User: Here are a target and a 66-residue minibinder.

Target, a DUF1203 domain-containing protein (possibly a single domain of it): MSTIRFIAMPTTLARHYQAGGPDANGQTPESQISDGDGVPCRHCLQNVKAGDKYLILSHRPFPAPQPYAETGPIFLHADECERYGETAEMPEMFRESRDYILRGYSCQDRIVYGTGGVIKTDDILDRAEELLKRDDVAYVHMRSARNNCFQCRIELP

Starting binder: GKKRIKVNVKDKTIKEAVEIFKQILQLKQVLSPMPSYSEIYLLVNVPEEDYDEAYQILKDKFDVEV

Predicted complex (target, then binder):
Amino acid sequence: MSTIRFIAMPTTLARHYQAGGPDANGQTPESQISDGDGVPCRHCLQNVKAGDKYLILSHRPFPAPQPYAETGPIFLHADECERYGETAEMPEMFRESRDYILRGYSCQDRIVYGTGGVIKTDDILDRAEELLKRDDVAYVHMRSARNNCFQCRIELP
Amino acid sequence: GKKRIKVNVKDKTIKEAVEIFKQILQLKQVLSPMPSYSEIYLLVNVPEEDYDEAYQILKDKFDVEV
Repeated sequence: MSTIRFIAMPTTLARHYQAGGPDANGQTPESQISDGDGVPCRHCLQNVKAGDKYLILSHRPFPAPQPYAETGPIFLHADECERYGETAEMPEMFRESRDYILRGYSCQDRIVYGTGGVIKTDDILDRAEELLKRDDVAYVHMRSARNNCFQCRIELP
Repeated sequence: GKKRIKVNVKDKTIKEAVEIFKQILQLKQVLSPMPSYSEIYLLVNVPEEDYDEAYQILKDKFDVEV
């Protein structure tokens, strides 16, 4: 069985934001109370429950700024949560949408053209594995299909 | 361009790593730390023209990998 890994935001970074540290745009994260609908945390990869506080912030899921280092809004639990385990199992919250964007990136953090597409949720594991077998793909990003919000990183173990 | 300095945090707790992250942000505004996905390193991006100074500053305070 081929085992890819779904990789969430590092805990060090999550704690930085949870302590009010500046985001990718140099801004203090905004906070709101979840209504329980569509608030996916990028650290634990679970929805923020109704009544719980979450952060809205600008995140660059790449080590450095450069033309392909897409930066955009994400949600994060305001209170400490535990990082999603690096496993081959897809986080259950991703079952709430029929499809997602997958894109392959090179080891230089550039889009590998020809790899991007809107992929049915049921096909994510197979497509990610297919992409990661390419010599020119170092990792895959998963993004929401309608709003293009970064969700998580996918790698081979 | 930018260069990368690796600050090793393998033996640190998350709380210690967060404190080191905060200290790096406060040392010089040109330093741009980002934790590695493995949480072993804080990857500090620095403009090429500032690299030698940043390296010495970071090496004096932290466990910098070559």

Where do they meet?

Reply: The site includes a target helix carrying Thr11, Thr12, Leu13, Arg15 and His16, the loop from Arg60 to Pro65, and a patch of Ile7, Pro10, Arg83 and Arg153. All structures and outcomes here are computed predictions of the interface, not measurements. Each trial changes the working design, meaning the best binder so far.

User: What's the binding verdict on D11K+F21L?

Reply: Unfavorable: much weaker predicted binding, with no reliable pose. The binder's helical Phe21 lies against target Thr12, Leu13 and His16, while its loop residue Asp11 makes no lasting contact. Leucine may cover that surface less well than a ring, but the charge reversal could also matter.

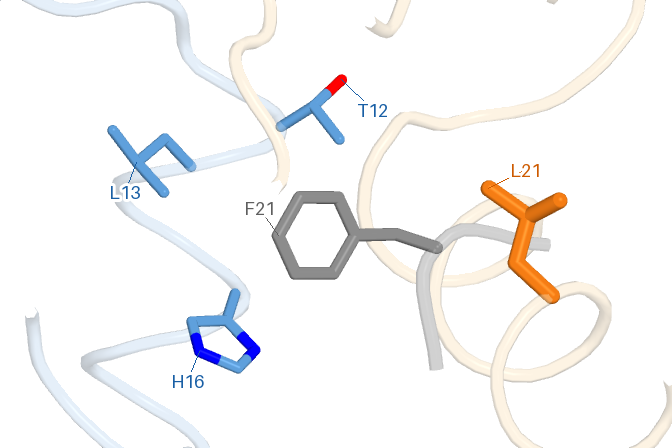
F21L overlaid on the earlier pose by target Thr12, Leu13 and His16, with the old side chain gray, the new orange and target residues blue. Here and below, any dashes link polar atoms that lie close in one sampled model; some don't hold up in repeat predictions, and the text doesn't count them.

User: Would M34E+E39K lose grip on the target?

Reply: Yes, its predicted grip loosens sharply, and docking becomes uncertain. In the binder's loop, Met34 touches target Leu13 and Pro63, while Glu39 hydrogen-bonds to the Thr12 side chain and the Thr11 and Thr12 backbone. A charge on nonpolar surface, or the loss of hydrogen-bond acceptors, could be responsible.

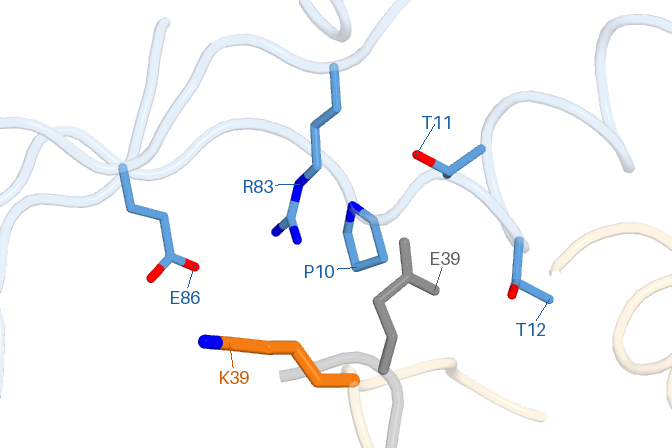
E39K overlaid on the earlier pose near target Thr11, Thr12 and Arg83.

User: Can E39Q be regarded as beneficial?

Reply: No, it is predicted to be highly detrimental, leaving no dependable pose. Glutamine keeps the shape of binder Glu39 but drops its charge. That charge probably matters because the start of a helix, here target Thr11 and Thr12, exposes backbone NH groups that suit a carboxylate.

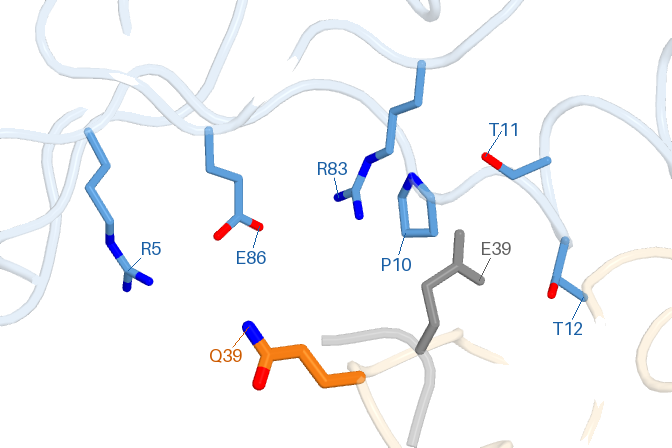
E39Q overlaid on the earlier pose near target Pro10, Thr11 and Thr12.

User: Is binding diminished with R4Y?

Reply: Yes, greatly, in the prediction, and no clear pose emerges. Arg4, on the binder's first strand, rests on target Pro63. A rigid ring may not fit where a flexible chain does.

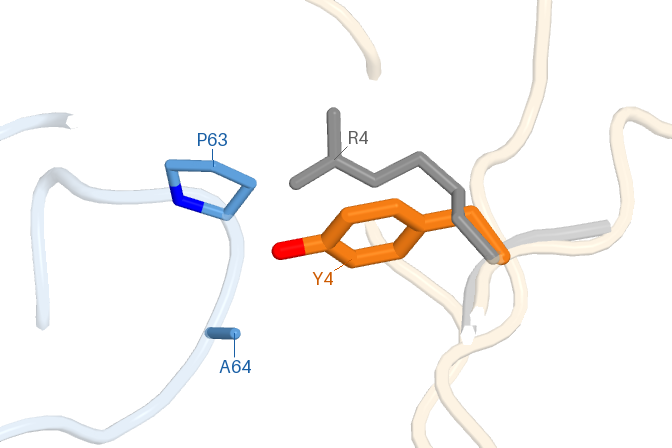
R4Y overlaid on the earlier pose beside target Pro63 and Ala64.

User: What's the verdict on R4S?

Reply: Favorable: much stronger predicted binding, making this the working design. Binder Ser4 gives up the contact with target Pro63, and Phe21 leaves target Thr12. However, binder Ile14 gains target Arg15, while binder Ser32 and Met34 engage target Arg60. The benefit may come from this resettling.

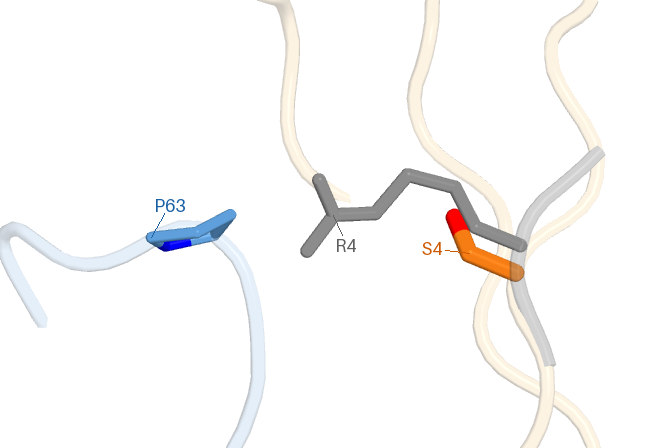
R4S beside target Pro63.

User: Would S32K lose grip?

Reply: Yes, the modelled grip loosens drastically, without a trustworthy pose. Ser32, in the binder's loop, hydrogen-bonds to target Arg60 through both backbone and side chain, and touches Pro65. Lysine plausibly crowds this spot and repels the arginine.

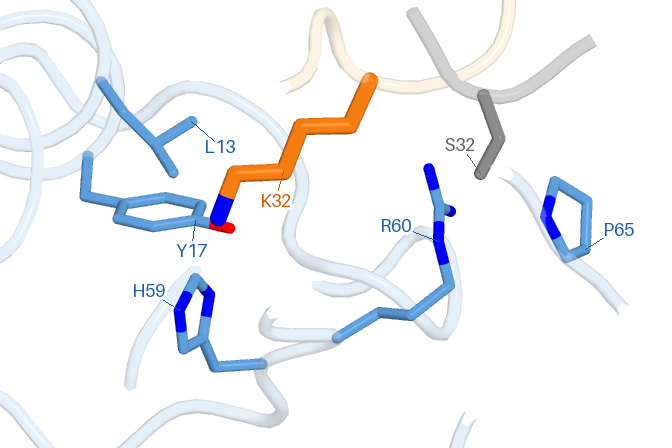
S32K overlaid on the earlier pose near target Arg60 and Pro65.

User: Is K2M+S4R beneficial?

Reply: Yes, it is predicted to help, and both substitutions carry forward. On the binder's first strand, Arg4 regains target Pro63, while Met2 loses lysine's hydrogen bond to the target Pro65 backbone and makes no stable contact. Only K2M now separates this design from the start, so methionine appears useful, though these contacts don't show why.

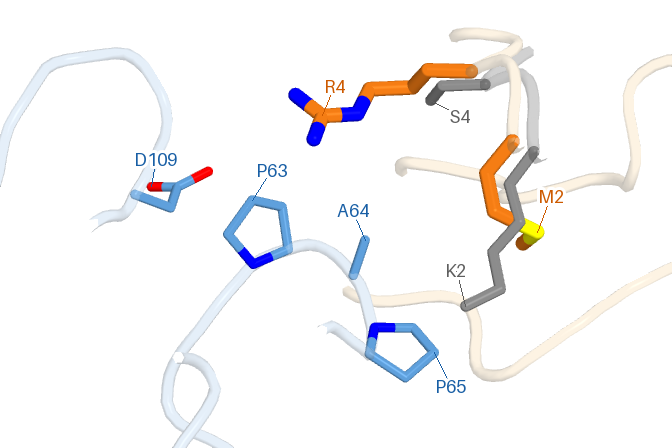
K2M+S4R near target Pro63, Ala64 and Pro65.

User: Is binding diminished with S32P+L43E?

Reply: Yes, predicted binding is diminished. Binder Pro32, lacking serine's hydroxyl and backbone NH, loses target Arg60 and Pro65. On the binder's second strand, Glu43 only grazes target Pro63, where leucine sat against it. New contacts elsewhere with target Pro22 and Pro65 evidently don't compensate.

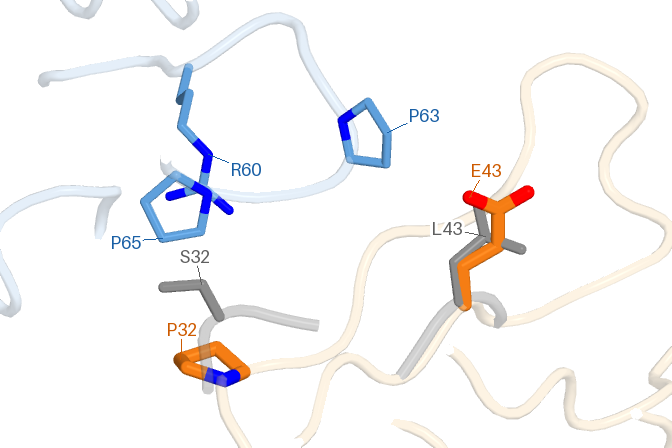
S32P+L43E near target Arg60, Pro63 and Pro65.

User: What's the verdict on S36Y+E39Q?

Reply: Unfavorable: far weaker computed binding, with the pose unresolved. The binder's loop residue Ser36 only brushes target Pro10, whereas Glu39 now also forms a salt bridge with target Arg83, which glutamine cannot. E39Q is damaging alone, so this says little about Tyr36.

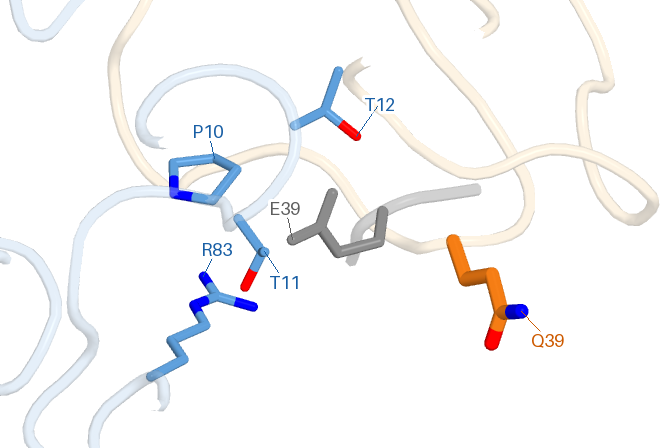
E39Q overlaid on the earlier pose near target Thr11, Thr12 and Arg83.

User: Would F21K+Y37E lose grip?

Reply: Yes, its predicted grip loosens greatly, and no convincing pose remains. Binder Phe21 covers target Leu13 and His16. The binder's loop residue Tyr37 lies against target Ile7, Pro10 and Arg153, with its backbone bonded to Arg83. Both rings become charged chains, probably sacrificing packing, but their effects can't be separated.

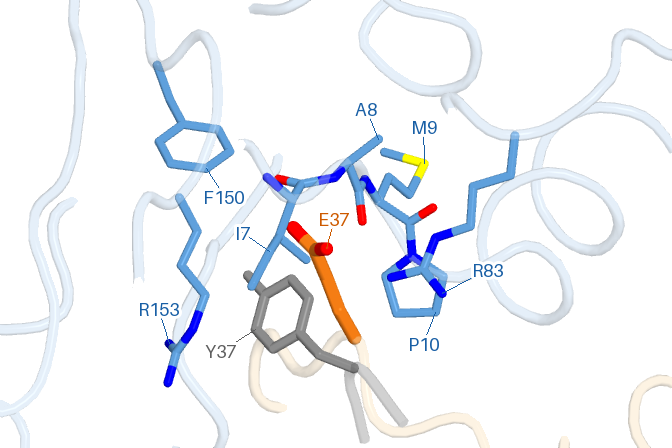
Y37E overlaid on the earlier pose among target Ile7, Pro10 and Arg153.

User: Is I14F+E39Q beneficial?

Reply: No, it is predicted to be very detrimental, with uncertain docking. The binder's helical Ile14 meets target Thr11 and Arg15, where phenylalanine would add bulk. Losing the Glu39 charge could explain the result by itself.

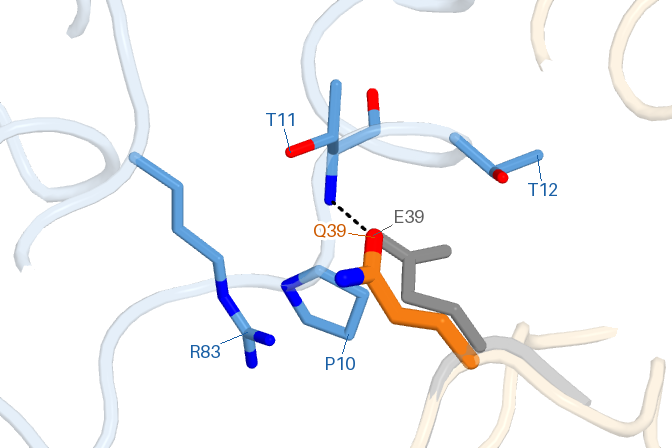
E39Q beside target Pro10, Thr11, Thr12 and Arg83.

User: Is binding diminished with S32N+M34Q?

Reply: Yes, it is predicted to weaken. Binder Asn32 keeps the backbone bond to target Arg60 but loses the side-chain one. Binder Gln34 still touches target Leu13, but trades methionine's packing on Arg60 and Pro63 for hydrogen bonds to the Arg60 and Phe62 backbone. Those bonds may not repay the cost of burying a polar group.

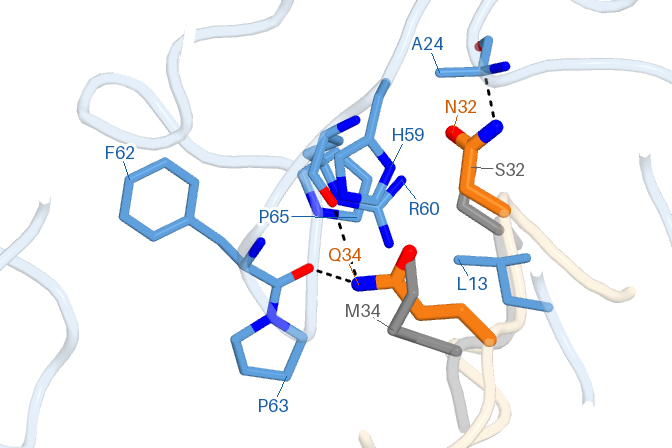
S32N+M34Q near target Leu13, Arg60, Phe62 and Pro63.

User: What's the verdict on S32Y+Y37F?

Reply: Unfavorable: much weaker predicted binding. Binder Phe37 keeps tyrosine's contacts. Binder Tyr32 reaches target His16 and Pro22 through Ala24, but loses Pro65 and the side-chain bond to Arg60. That makes position 32 a suspect, though the missing Tyr37 hydroxyl could also count.

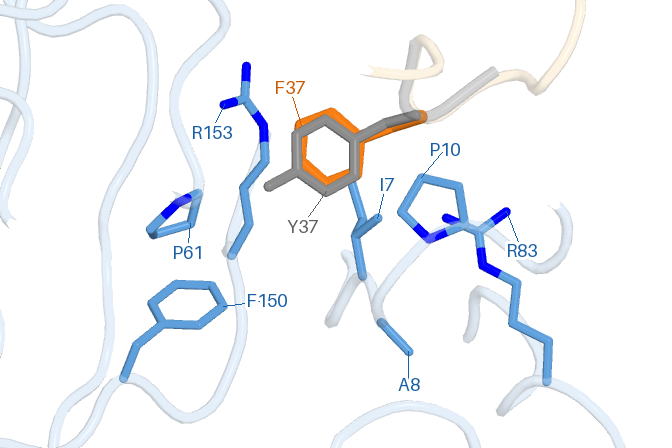
Y37F among target Ile7, Pro10, Arg83 and Arg153.

User: Would K6T+E39D lose grip?

Reply: Yes, the computed grip loosens severely, with no reliable pose. Lys6, on the binder's first strand, has no persistent target contact. Binder Asp39 keeps the charge but may be too short to bridge target Thr11, Thr12 and Arg83. Neither substitution is tested alone.

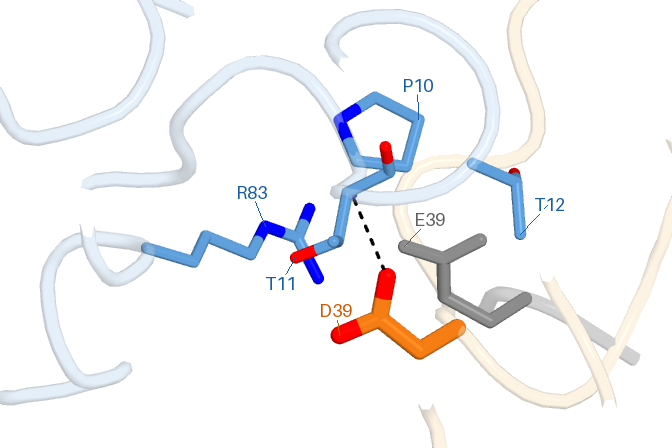
E39D beside target Thr11, Thr12 and Arg83.

User: Is K22A+L31I beneficial?

Reply: Yes, it is predicted to be beneficial and becomes the working design. The binder's helical position 22 makes no steady target contact before or after, and its loop residue Ile31 gains only a faint touch on target Pro65. Binder Ser32 loses Pro65, and Glu39 loses its bond to the target Thr11 side chain. The contacts don't explain the gain.

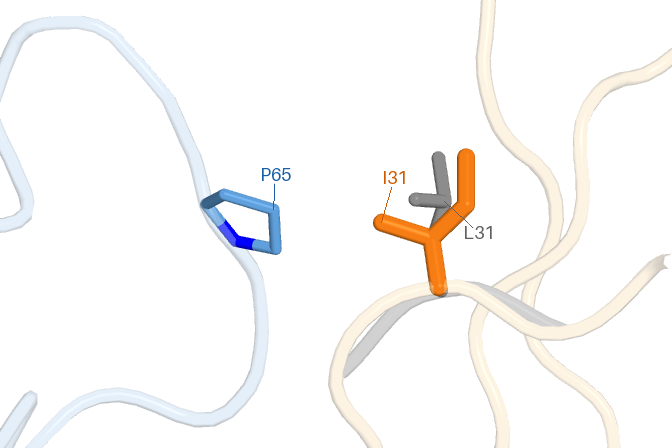
L31I beside target Pro65.

User: Is binding diminished with S32N+M34D?

Reply: Yes, heavily, according to the prediction, and the pose is uncertain. Binder Ser32 bonds to target Arg60, and Met34 packs against target Leu13, Arg60 and Pro63. Asn32 fares less badly alongside Gln34, suggesting that a short, charged aspartate suits this largely nonpolar spot especially poorly.

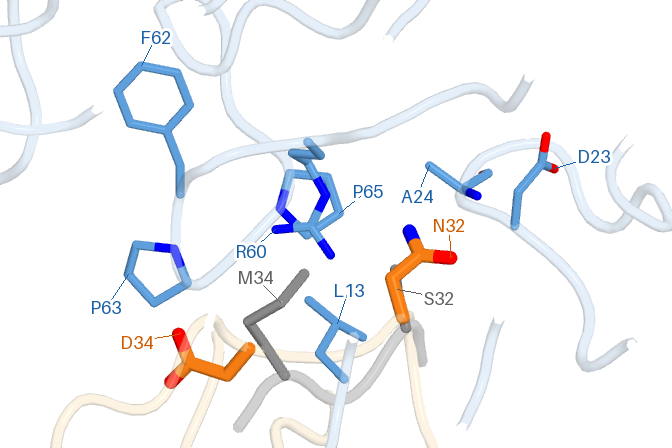
S32N+M34D near target Leu13, Arg60 and Pro63.

User: What's the verdict on E39Y?

Reply: Unfavorable: far weaker modelled binding. Binder Tyr39 merely rests on target Thr11, losing the hydrogen bonds to Thr11 and Thr12 and the Arg83 salt bridge. Bulk apparently cannot replace the carboxylate.

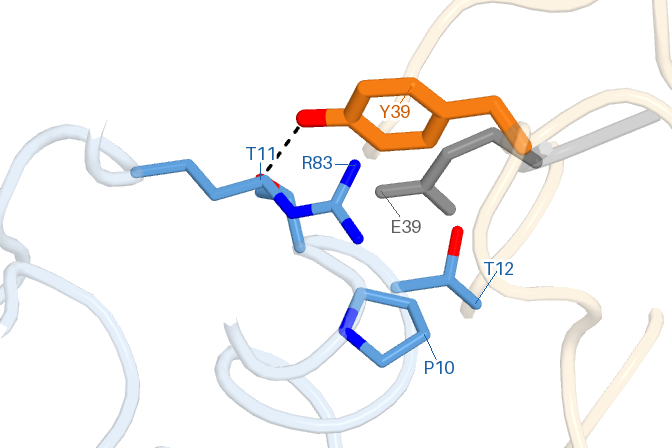
E39Y beside target Thr11, Thr12 and Arg83.

User: Would M34H lose grip?

Reply: Yes, its predicted grip loosens. Binder His34 keeps target Leu13 and Pro63 but exchanges Arg60 for Phe62. Among other shifts, binder Leu43 loses target Pro63. A rigid, polar ring probably adapts less well here than flexible methionine.

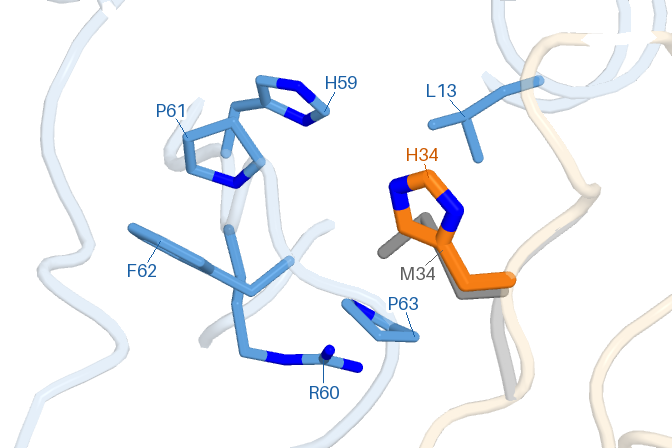
M34H among target Leu13, Arg60, Phe62 and Pro63.

User: Is Y37L+L43Y beneficial?

Reply: No, it is predicted to be strongly detrimental, and the binder shifts position. Binder Leu37 leaves target Ile7, Pro10, Arg83 and Arg153 and only skims Asn147, while binder Tyr43 loses target Pro63. Either the lost ring or the added bulk could unseat it.

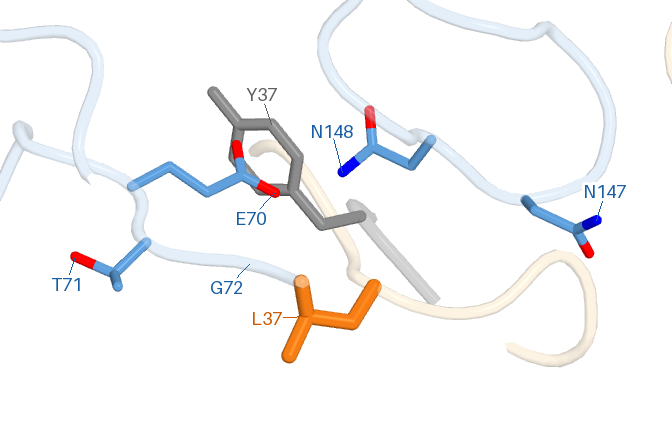
Y37L near target Asn147, with the old binder overlaid on the new pose.

User: Which design is best overall?

Reply: The one carrying K2M+K22A+L31I, which is predicted to bind far better than the start, with a confidently modelled interface. In that model, binder Met2 rests on target Pro65.

Final binder: GMKRIKVNVKDKTIKEAVEIFAQILQLKQVISPMPSYSEIYLLVNVPEEDYDEAYQILKDKFDVEV

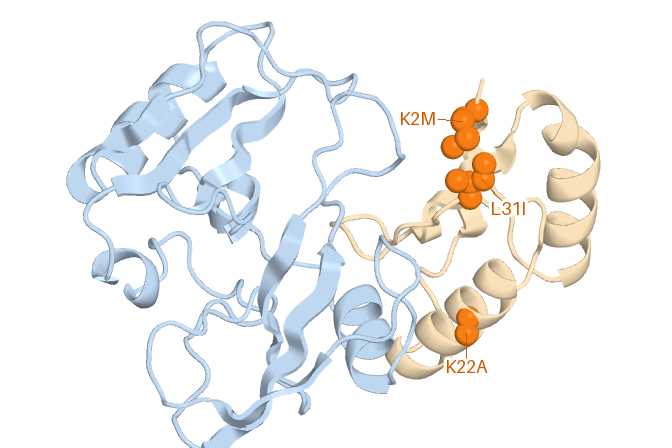
The final complex, with the target pale blue, the binder pale orange and side chains that differ from the start as orange spheres.

User: What does this target want from a binder?

Reply: The predictions most clearly favor glutamate at binder position 39, bonding to target Thr11 and Thr12 and pairing with Arg83. They also favor a small serine at 32 for target Arg60, and a flexible, nonpolar methionine at 34 against target Leu13 and Pro63.

Less directly, from paired substitutions, they support keeping binder Tyr37 on target Ile7, Pro10 and Arg153, binder Phe21 on target His16, and binder Leu43 on target Pro63. At the binder's edge, they favor methionine at 2 and accept arginine or serine at 4.

They disfavor replacing binder Glu39, even conservatively, enlarging Ser32, making position 34 polar or charged, and putting tyrosine at 4. New hydrogen bonds are no guarantee of better predicted binding when they displace existing contacts.